Mutations in an antibody Fv directed at V-type ATP synthase subunit E

The antibody Fv described here covers a mixed surface on subunit E of the V-type ATP synthase from Arthrobacter. The site takes in the arginine-rich end of a helix, a short proline-containing turn, the following helix, and a neighbouring strand with its loops.

Target sequence: MTRLPQGAEAALEPVRLALRQDAETAAARSEAEARQQAADLLGRAQAEADTIHRTAQREGEEAARAEAAASSARARRQARRTVLAEQEHLRTLLAEQVQEQVREVRRDPRYPQILQRLTAQADRVLGPMASVTESHKGGVIGTAGKRRLDLSLSTLAEQALEDSAGEVQRLWHNA

Starting design: VH: QVQLQQSGAELVRPGTSVKISCKASGYTFTDYVMGWVKQRPGHGLEWIGDIYPEDGFINYNEKFKGKATLTADTSSSTAYMQLSSLTSEDSAVYFCATHNLPFYYWGQGTTLTVSS VL: DIQMTQSSSSFSVSLGDRTTITCKASEDINGFLAWFQQKPGNAPRLLISGATRLQTGVPSRFSGSGSGKDYTLSITSLQTEDVATYYCQQTNLLPRTFGGGTKLEIK

Structure prediction before any mutation:
């Protein structure tokens, strides 16, 4: 670039000043836009981070509640199995006690009447040609051809327990 | 054939004990109740007690509690009656009998004489 | 205990005649009564159970009847082999109890 005449430099001074102001204005605008874009980017990044955190926290809480519910359900199932096992054990003990006590019916002075009534029952069910014998632990067994009726004391005790099974079940379910 | 074979006649002194046997054959010993009966001239028949050989359950006539002891040996199919502290009132014929509804099978009887 | 009473200790009856033997209980035994026959030197033999039920192998000339406290054994057309002592037994309650016996003889 050749030097401009001295008067030409003075005439150009307003032009230089205007160009400097335009450049400063453009730079300020560019800087303000850059700050706004950076603020928008940081704001979106912050919002995304907050969303990730809230989602992870919600998913963690849901997983913890699901695990607690599953653990509680397992504990309830185990407790129920334990109660059902103890109920069955007690039912077995009851059946053994009843069996032992029912065999003592043979000691009752009315035992011959009990045998006669059981014989009459067997005759009614099997007919008058039935063979009726005392069972080896008390009560009677009736037979007629291929038909058999077991009215032994042991069998009668089992029937009595089965007939009261609803009462026993009601006690367990209400406890 | 059902048979009940009793032990032979006994002649014993007062205050002693005796054991009468009743061996069963011709049936399953544990399937039937074995009863014991006393017969004295002029006193008729008296039921002493029953034993269930399957489980050893015994019914005594209260009159004979302490006098008679019933046992059963399932391995030999034999029932026993022991009479203790014998007196002349124990002199009698003693029978074993199975009783099953409606049939009875009787032993031949065992004569016991208690004499000083 | 239920007492069983046979009021006659012996009878003499002609061959071919009908006879009856009675048995009275001290209380109602509801027909639960047995009759036994015993010949000298032998064990008793069951004739009748349940007051009326004739046992297998017992001649039809024997029959039983009665109710409540009063029971009867009947023998029709008496035979020589019927000479025996006859006992009733109640089968209603423990202890089992017998009557005192009735001896039957032929004239």
């Amino acid at each position: 670039m050749t030097r401009l005449p001295q008067g030409a430099e003075a005439a150009l001074e307003p032009v230089r000043l205007a160009l400097r102001q335009d450049a400063e204005t453009a730079a300020a605008r560019s800087e303000a836009e850059a700050r706004q874009q950076a603020a928008d980017l940081l704001g979106r990044a912050q919002a995304e981070a907050d969303t990730i955190h809230r989602t992870a926290q919600r998913e963690g809480e849901e997983a913890a509640r699901a695990e607690a519910a599953a653990s509680s359900a397992r504990a309830r199932r185990q407790a129920r199995r334990t109660v059902l096992a103890e109920q069955e054990h007690l039912r077995t003990l009851l059946a053994e006690q009843v069996q032992e006590q029912v065999r003592e019916v043979r000691r009752d002075p009315r035992y011959p009447q009990i045998l006669q009534r059981l014989t009459a029952q067997a005759d009614r069910v099997l007919g008058p040609m039935a063979s009726v014998t005392e069972s080896h632990k008390g009560g009677v067994i009736g037979t007629a051809g291929k038909r058999r009726l077991d009215l032994s004391l042991s069998t009668l005790a089992e029937q009595a327990l089965e007939d009261s099974a609803g009462e026993v079940q009601r006690l367990w379910h209400n406890a | 054939q059902v048979q009940l074979q009793q032990s032979g006649a006994e002649l014993v002194r007062p205050g002693t004990s005796v054991k009468i046997s009743c061996k069963a054959s011709g049936y399953t010993f544990t399937d039937y109740v074995m009863g014991w009966v006393k017969q004295r001239p002029g006193h008729g028949l008296e039921w002493i007690g029953d034993i269930y050989p399957e489980d050893g359950f015994i019914n005594y006539n209260e009159k004979f509690k302490g006098k008679a002891t019933l046992t059963a040996d399932t391995s030999s199919s034999t029932a026993y009656m022991q009479l203790s502290s014998l007196t002349s009132e124990d002199s009698a014929v003693y029978f074993c009998a199975t009783h099953n509804l409606p049939f009875y099978y009787w032993g031949q009887g065992t004569t016991l004489t208690v004499s000083s | 205990d239920i007492q069983m009473t046979q009021s006659s200790s012996s009878f003499s009856v002609s061959l071919g005649d009908r006879t009856t033997i009675t048995c009275k209980a001290s209380e109602d035994i509801n027909g639960f009564l047995a009759w036994f026959q015993q010949k000298p030197g032998n064990a008793p033999r069951l004739l009748i159970s349940g007051a009326t039920r004739l046992q297998t192998g017992v001649p039809s000339r024997f029959s039983g009847s009665g109710s409540g406290k009063d029971y009867t054994l009947s023998i029709t057309s008496l035979q020589t082999e019927d000479v025996a002592t006859y006992y009733c037994q109640q089968t209603n309650l423990l202890p089992r109890t017998f009557g005192g016996g009735t001896k039957l003889e032929i004239k």

Residues are numbered sequentially along each chain shown, not by an antibody scheme, and binder residues are marked VH or VL. All structures and all statements about binding come from prediction, and none has been measured. Each step is made on the working design, the best so far, and is compared with it.

The first step changes VH Phe57 to Leu, in CDR-H2, and the model finds the variant about as likely to bind as the start. The phenylalanine lies against target Glu104, Arg106 and Arg107 at the end of the helix. Leucine gives up Glu104 but still meets both arginines. Arginine has a long aliphatic stem, so a smaller hydrophobic side chain may be enough to cover this patch. The mutation is not kept.

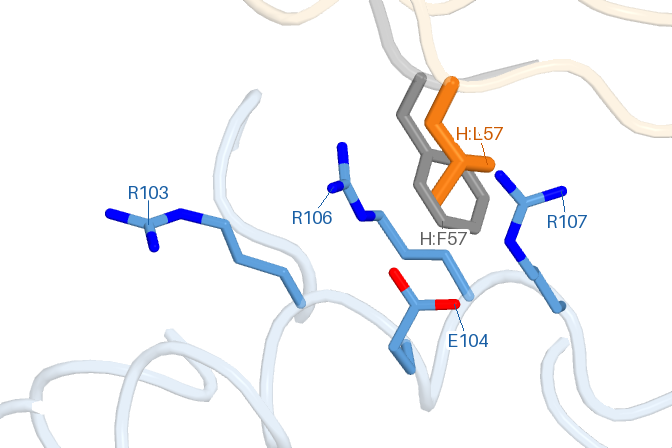
VH Phe57 to Leu beside target Arg103, Glu104, Arg106 and Arg107, with the old side chain in gray, the new one in orange and the target residues in blue. Here and below, any dashes link polar atoms that lie close in one sampled model; the text goes by what most predictions agree on, which may be fewer bonds.

Changing VH Asp55 to Trp, in the same loop, makes the design far less likely to bind, by the model. The aspartate forms a salt bridge with target Arg106 and rests against target Lys137, a natural setting for a small acid. The variant cannot be placed on the target with confidence, so the tryptophan's contacts are unknown. Loss of the charge, the bulk of the indole, or both could be responsible. VH Asp55 stays.

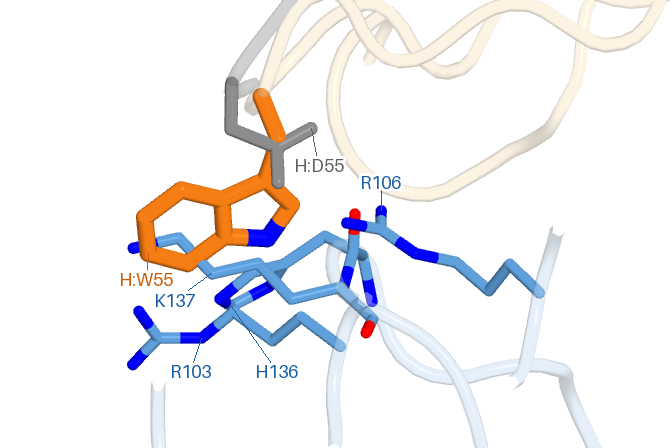
VH Asp55 to Trp, laid onto the earlier design's pose, with target Arg103, Arg106, His136 and Lys137.

With VL Leu94 to Glu, in CDR-L3, the predicted likelihood of binding drops sharply. The leucine sits against target Pro109 and Pro112, and its backbone makes a hydrogen bond with the backbone of Pro109. With glutamate, no reliable arrangement of the complex emerges. Proline rings offer a nonpolar surface, and burying a carboxylate against them probably costs hydration with little in return. The starting sequence remains the working design.

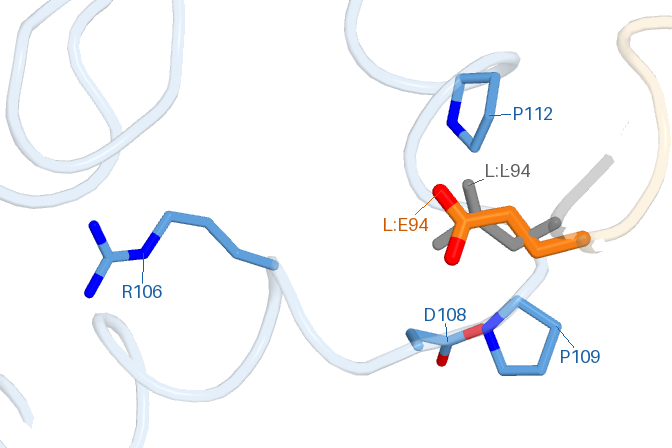
VL Leu94 to Glu near target Arg106, Asp108, Pro109 and Pro112.

Changing VH His99 to Arg, in CDR-H3, gives a design that the model finds more likely to bind. The histidine has no consistent contact with the target, whereas the arginine lies against Thr133 on the target's strand. No salt bridge appears for the new side chain, so the benefit may owe more to its reach than to its charge. VH Arg99 enters the working design.

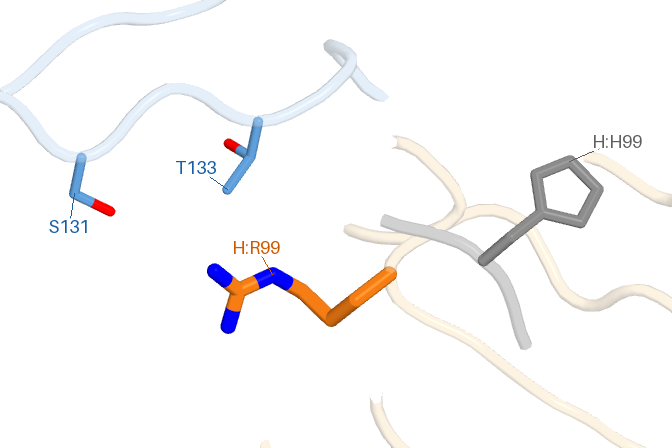
VH His99 to Arg with target Ser131 and Thr133.

The next step pairs VL Phe32 to Ser, in CDR-L1, with VL Leu94 to Phe, and by the model binding becomes more likely. VL Phe32 simply leans on target Gln116, while serine forms a hydrogen bond with it, a suitable match for a polar residue. VL Phe94 keeps the backbone hydrogen bond and both proline contacts, and extends to target Tyr111. Aromatic rings generally stack well on prolines.

Elsewhere, VH Glu54 and VH Asp55 gain contact with target Lys137, and VH Asn100 with target Glu134, while VL Thr91 loses its hydrogen bonds to target Gln116. Because the mutations arrive together, neither can be credited alone. Both join VH Arg99 in the working design.

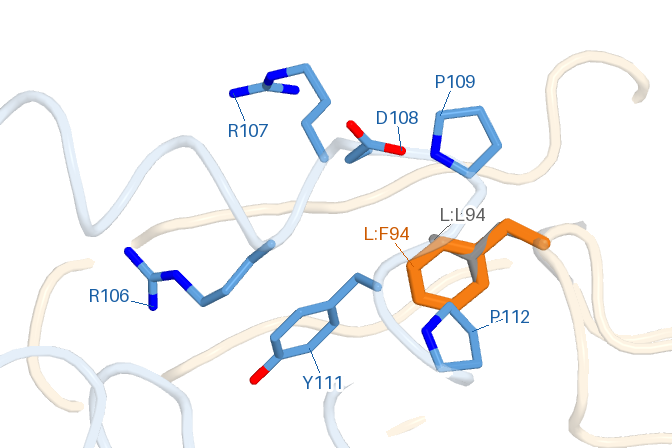
VL Leu94 to Phe among target Arg106, Arg107, Asp108, Pro109, Tyr111 and Pro112.

Combining VH Glu54 to Ser, in CDR-H2, with VL Arg53 to Lys, in CDR-L2, leaves the modelled likelihood of binding about where it was. Like the glutamate, the serine touches target His136 and Lys137, and it adds a hydrogen bond to the backbone of His136. The lysine preserves the arginine's salt bridge with target Asp123, while the hydrogen bond to the target backbone moves from Pro128 to Ala130. Each replacement appears to do much the same job as the original, and neither is adopted.

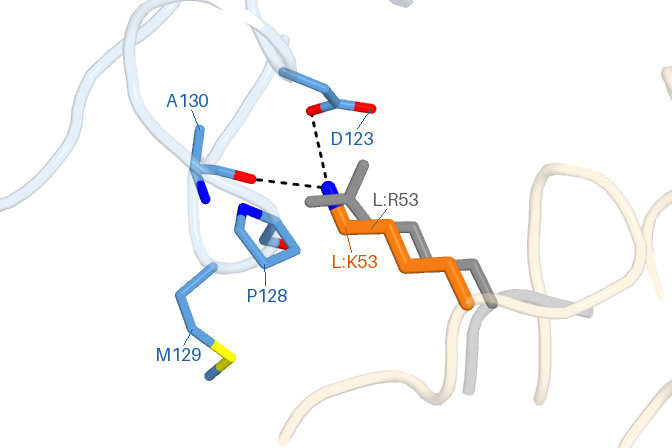
VL Arg53 to Lys with target Asp123, Pro128, Met129 and Ala130.

Made alone, VH Glu54 to Ser is neither more nor less likely to bind, by the model. Serine keeps the glutamate's contacts with target His136 and Lys137, and here forms hydrogen bonds with both the backbone and the side chain of His136. These bonds bring no evident gain, perhaps because they only replace bonds to water. The acid also seems dispensable, which fits its lack of a salt bridge with Lys137. The working design keeps VH Glu54.

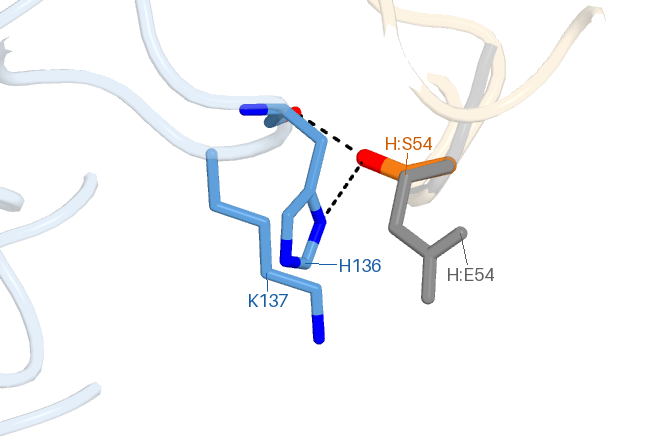
VH Glu54 to Ser beside target His136 and Lys137.

VL Thr91 to Asp, in CDR-L3, makes no clear difference to predicted binding. The threonine only grazes target Pro112, and the aspartate instead uses its backbone to form a hydrogen bond with target Gln116. VL Asn92 also gains a bond to Gln116, VH Asn59 meets target Arg107, and VH Asn100 meets target Thr133. In exchange, VH Tyr32 and VH Arg99 leave Thr133, and VH Val33 leaves target Glu134. The gains and losses may cancel, and the mutation is set aside.

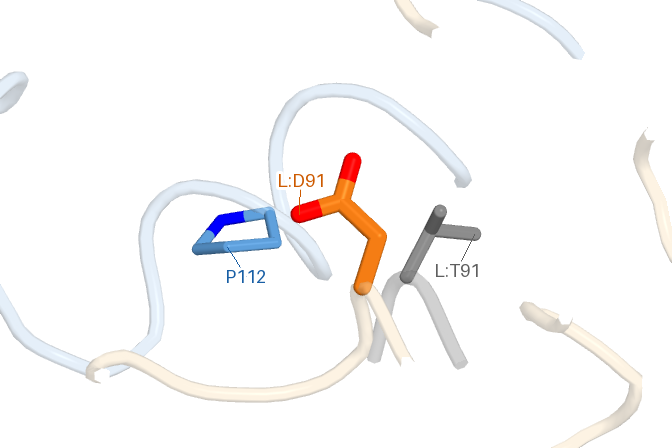
VL Thr91 to Asp near target Pro112.

When VL Arg53 to Lys is made by itself, the model rates binding about as likely as for the working design. The salt bridge to target Asp123 again survives, and the hydrogen bond again shifts from the backbone of target Pro128 to that of Ala130. Either long, positively charged side chain seems able to serve this part of the site. VL Arg53 is retained.

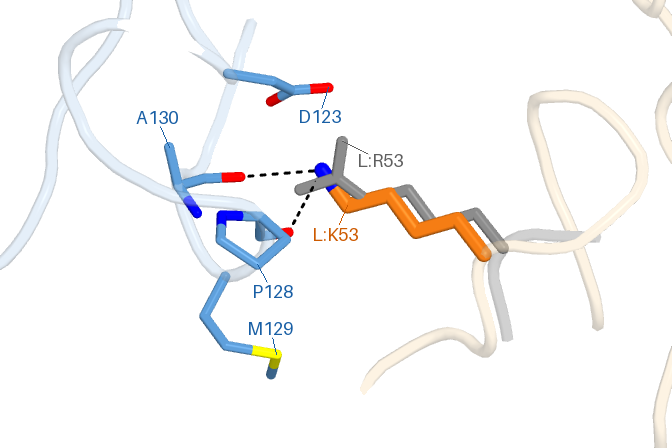
VL Arg53 to Lys beside target Asp123, Pro128, Met129 and Ala130.

VH Phe57 to Leu, now made on the updated working design, leaves the predicted chance of binding essentially unchanged. This time leucine touches the same target residues as phenylalanine, namely Glu104, Arg106 and Arg107. VH Val33 loses contact with target Glu134, and VH Glu54 and VH Asp55 with target Lys137, at no apparent cost. This suggests that neither the aromatic ring nor those other contacts are essential. The mutation is not carried forward.

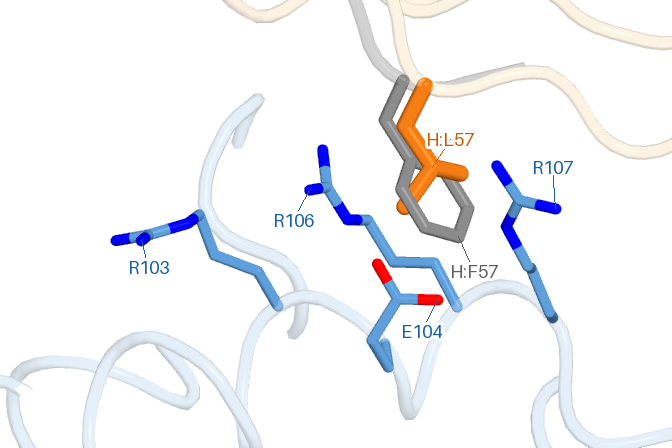
VH Phe57 to Leu with target Arg103, Glu104, Arg106 and Arg107.

Pairing VH Phe57 to Tyr with VL Arg53 to Asn yields a design that is much less likely to bind, by the model. The tyrosine stays against target Arg106 and Arg107 but loses Glu104, and VH Glu54 and VH Asp55 part from target Lys137. The short, neutral asparagine makes no lasting contact, so the salt bridge to target Asp123 and the hydrogen bond to the backbone of target Pro128 both disappear.

The lost salt bridge is a plausible cause, since leucine variants at VH position 57 shed the same CDR-H2 contacts without penalty. Neither mutation is tested alone, however, and the tyrosine hydroxyl may also contribute. Both are discarded.

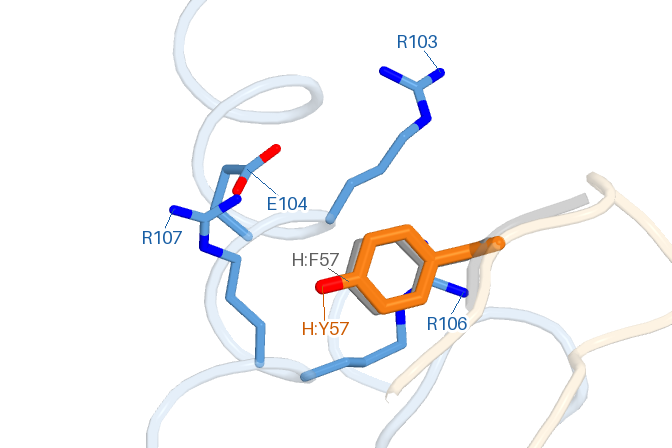
VH Phe57 to Tyr with target Arg103, Glu104, Arg106 and Arg107.

After VL Arg96 to Tyr, in CDR-L3, the modelled likelihood of binding holds level. The arginine has no settled contact with the target, while the tyrosine rests on target Pro112. VH Arg99 trades its contact with target Thr133 for a salt bridge with target Glu134. VH Asn59 gains target Arg107 and VH Asn100 gains Thr133, but VH Tyr32 and VH Val33 come away from the strand. The interface seems to be rearranged with no net benefit, and VL Arg96 stays.

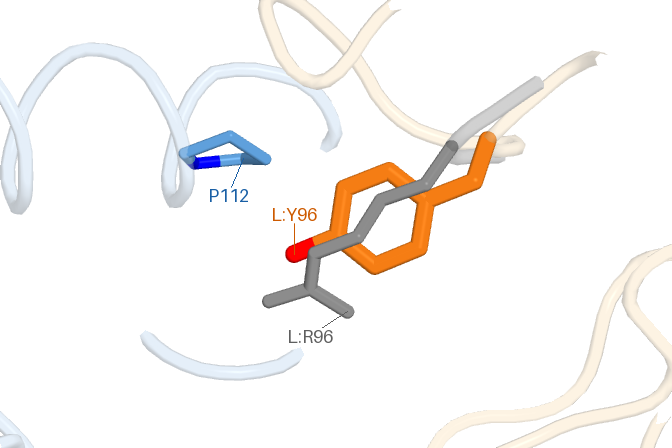
VL Arg96 to Tyr beside target Pro112.

VH Glu54 to Ser together with VH Phe57 to Leu gives a variant that the model finds about as likely to bind as the working design. The serine keeps target His136 and Lys137 and adds its bond to the His136 backbone. The leucine covers target Arg103 as well as the phenylalanine's partners, while VH Val33 loses target Glu134. Mutations that are neutral separately are also neutral together here, and the working design is unchanged.

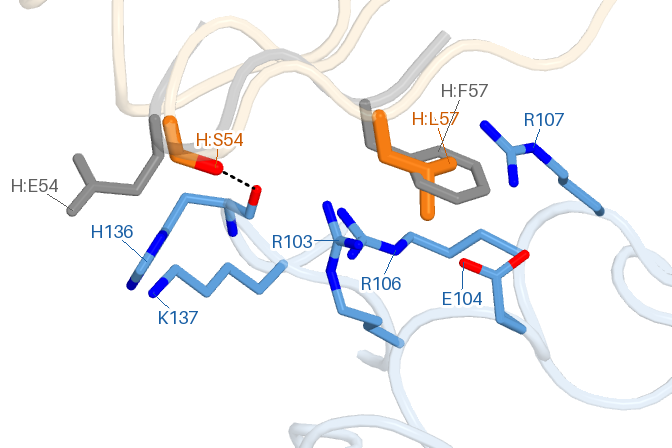
VH Phe57 to Leu and VH Glu54 to Ser with target Arg103, Glu104, Arg106, Arg107, His136 and Lys137.

Changing VH Tyr52 to Trp, in CDR-H2, makes binding less likely, by the model. The tyrosine lies against target Arg106 and Glu134, spanning helix and strand, and forms a hydrogen bond with Glu134. Tryptophan spreads further, onto target Ser135 and His136, but lacks that bond. VH Val33 also loses Glu134, and VH Glu54 and VH Asp55 lose target Lys137. Those side losses are tolerated with VH Leu57, so the missing hydrogen bond or the larger ring is the likelier cause. VH Tyr52 is retained.

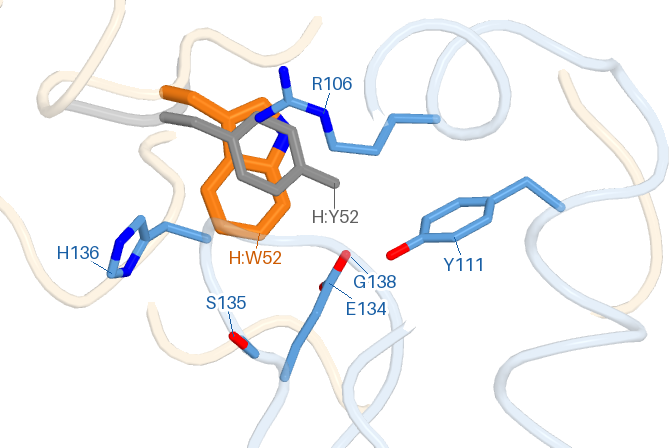
VH Tyr52 to Trp among target Arg106, Tyr111, Glu134, Ser135, His136 and Gly138.

The best design overall carries VH His99 to Arg, VL Phe32 to Ser and VL Leu94 to Phe. By the model it is more likely to bind than the start, and its interface is predicted with moderate confidence.

Final design: VH: QVQLQQSGAELVRPGTSVKISCKASGYTFTDYVMGWVKQRPGHGLEWIGDIYPEDGFINYNEKFKGKATLTADTSSSTAYMQLSSLTSEDSAVYFCATRNLPFYYWGQGTTLTVSS VL: DIQMTQSSSSFSVSLGDRTTITCKASEDINGSLAWFQQKPGNAPRLLISGATRLQTGVPSRFSGSGSGKDYTLSITSLQTEDVATYYCQQTNLFPRTFGGGTKLEIK

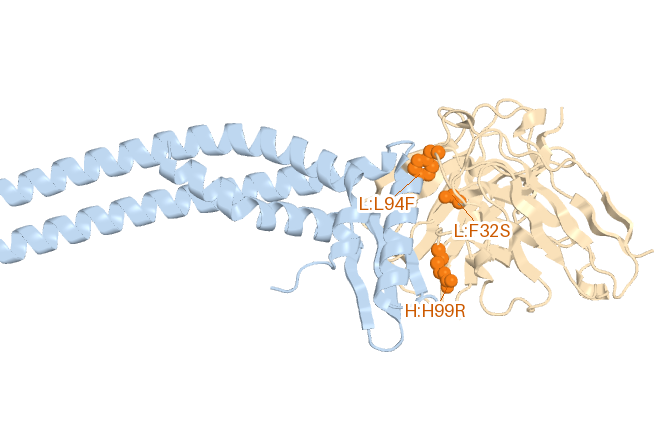
The whole final complex, with the target in pale blue, the binder in pale orange and the side chains that differ from the start as orange spheres.

The predictions favor a binder that pairs with the charges on either side of this site and covers the proline-containing turn with a nonpolar side chain. That means an aspartate at VH position 55 for target Arg106, a tyrosine at VH position 52 to bond with target Glu134, and an arginine or lysine at VL position 53 for target Asp123. VL position 94 suits a hydrophobic residue against target Pro109 and Pro112. Phenylalanine is favored there in combination with a serine at VL position 32 facing target Gln116. Arginine is preferred to histidine at VH position 99, where it reaches target Thr133.

The model tolerates serine at VH position 54, leucine at VH position 57, aspartate at VL position 91 and tyrosine at VL position 96, though their new contacts bring no predicted gain. It disfavors tryptophan at VH position 52 or 55, glutamate against the prolines at VL position 94, and the combination of asparagine at VL position 53 with tyrosine at VH position 57.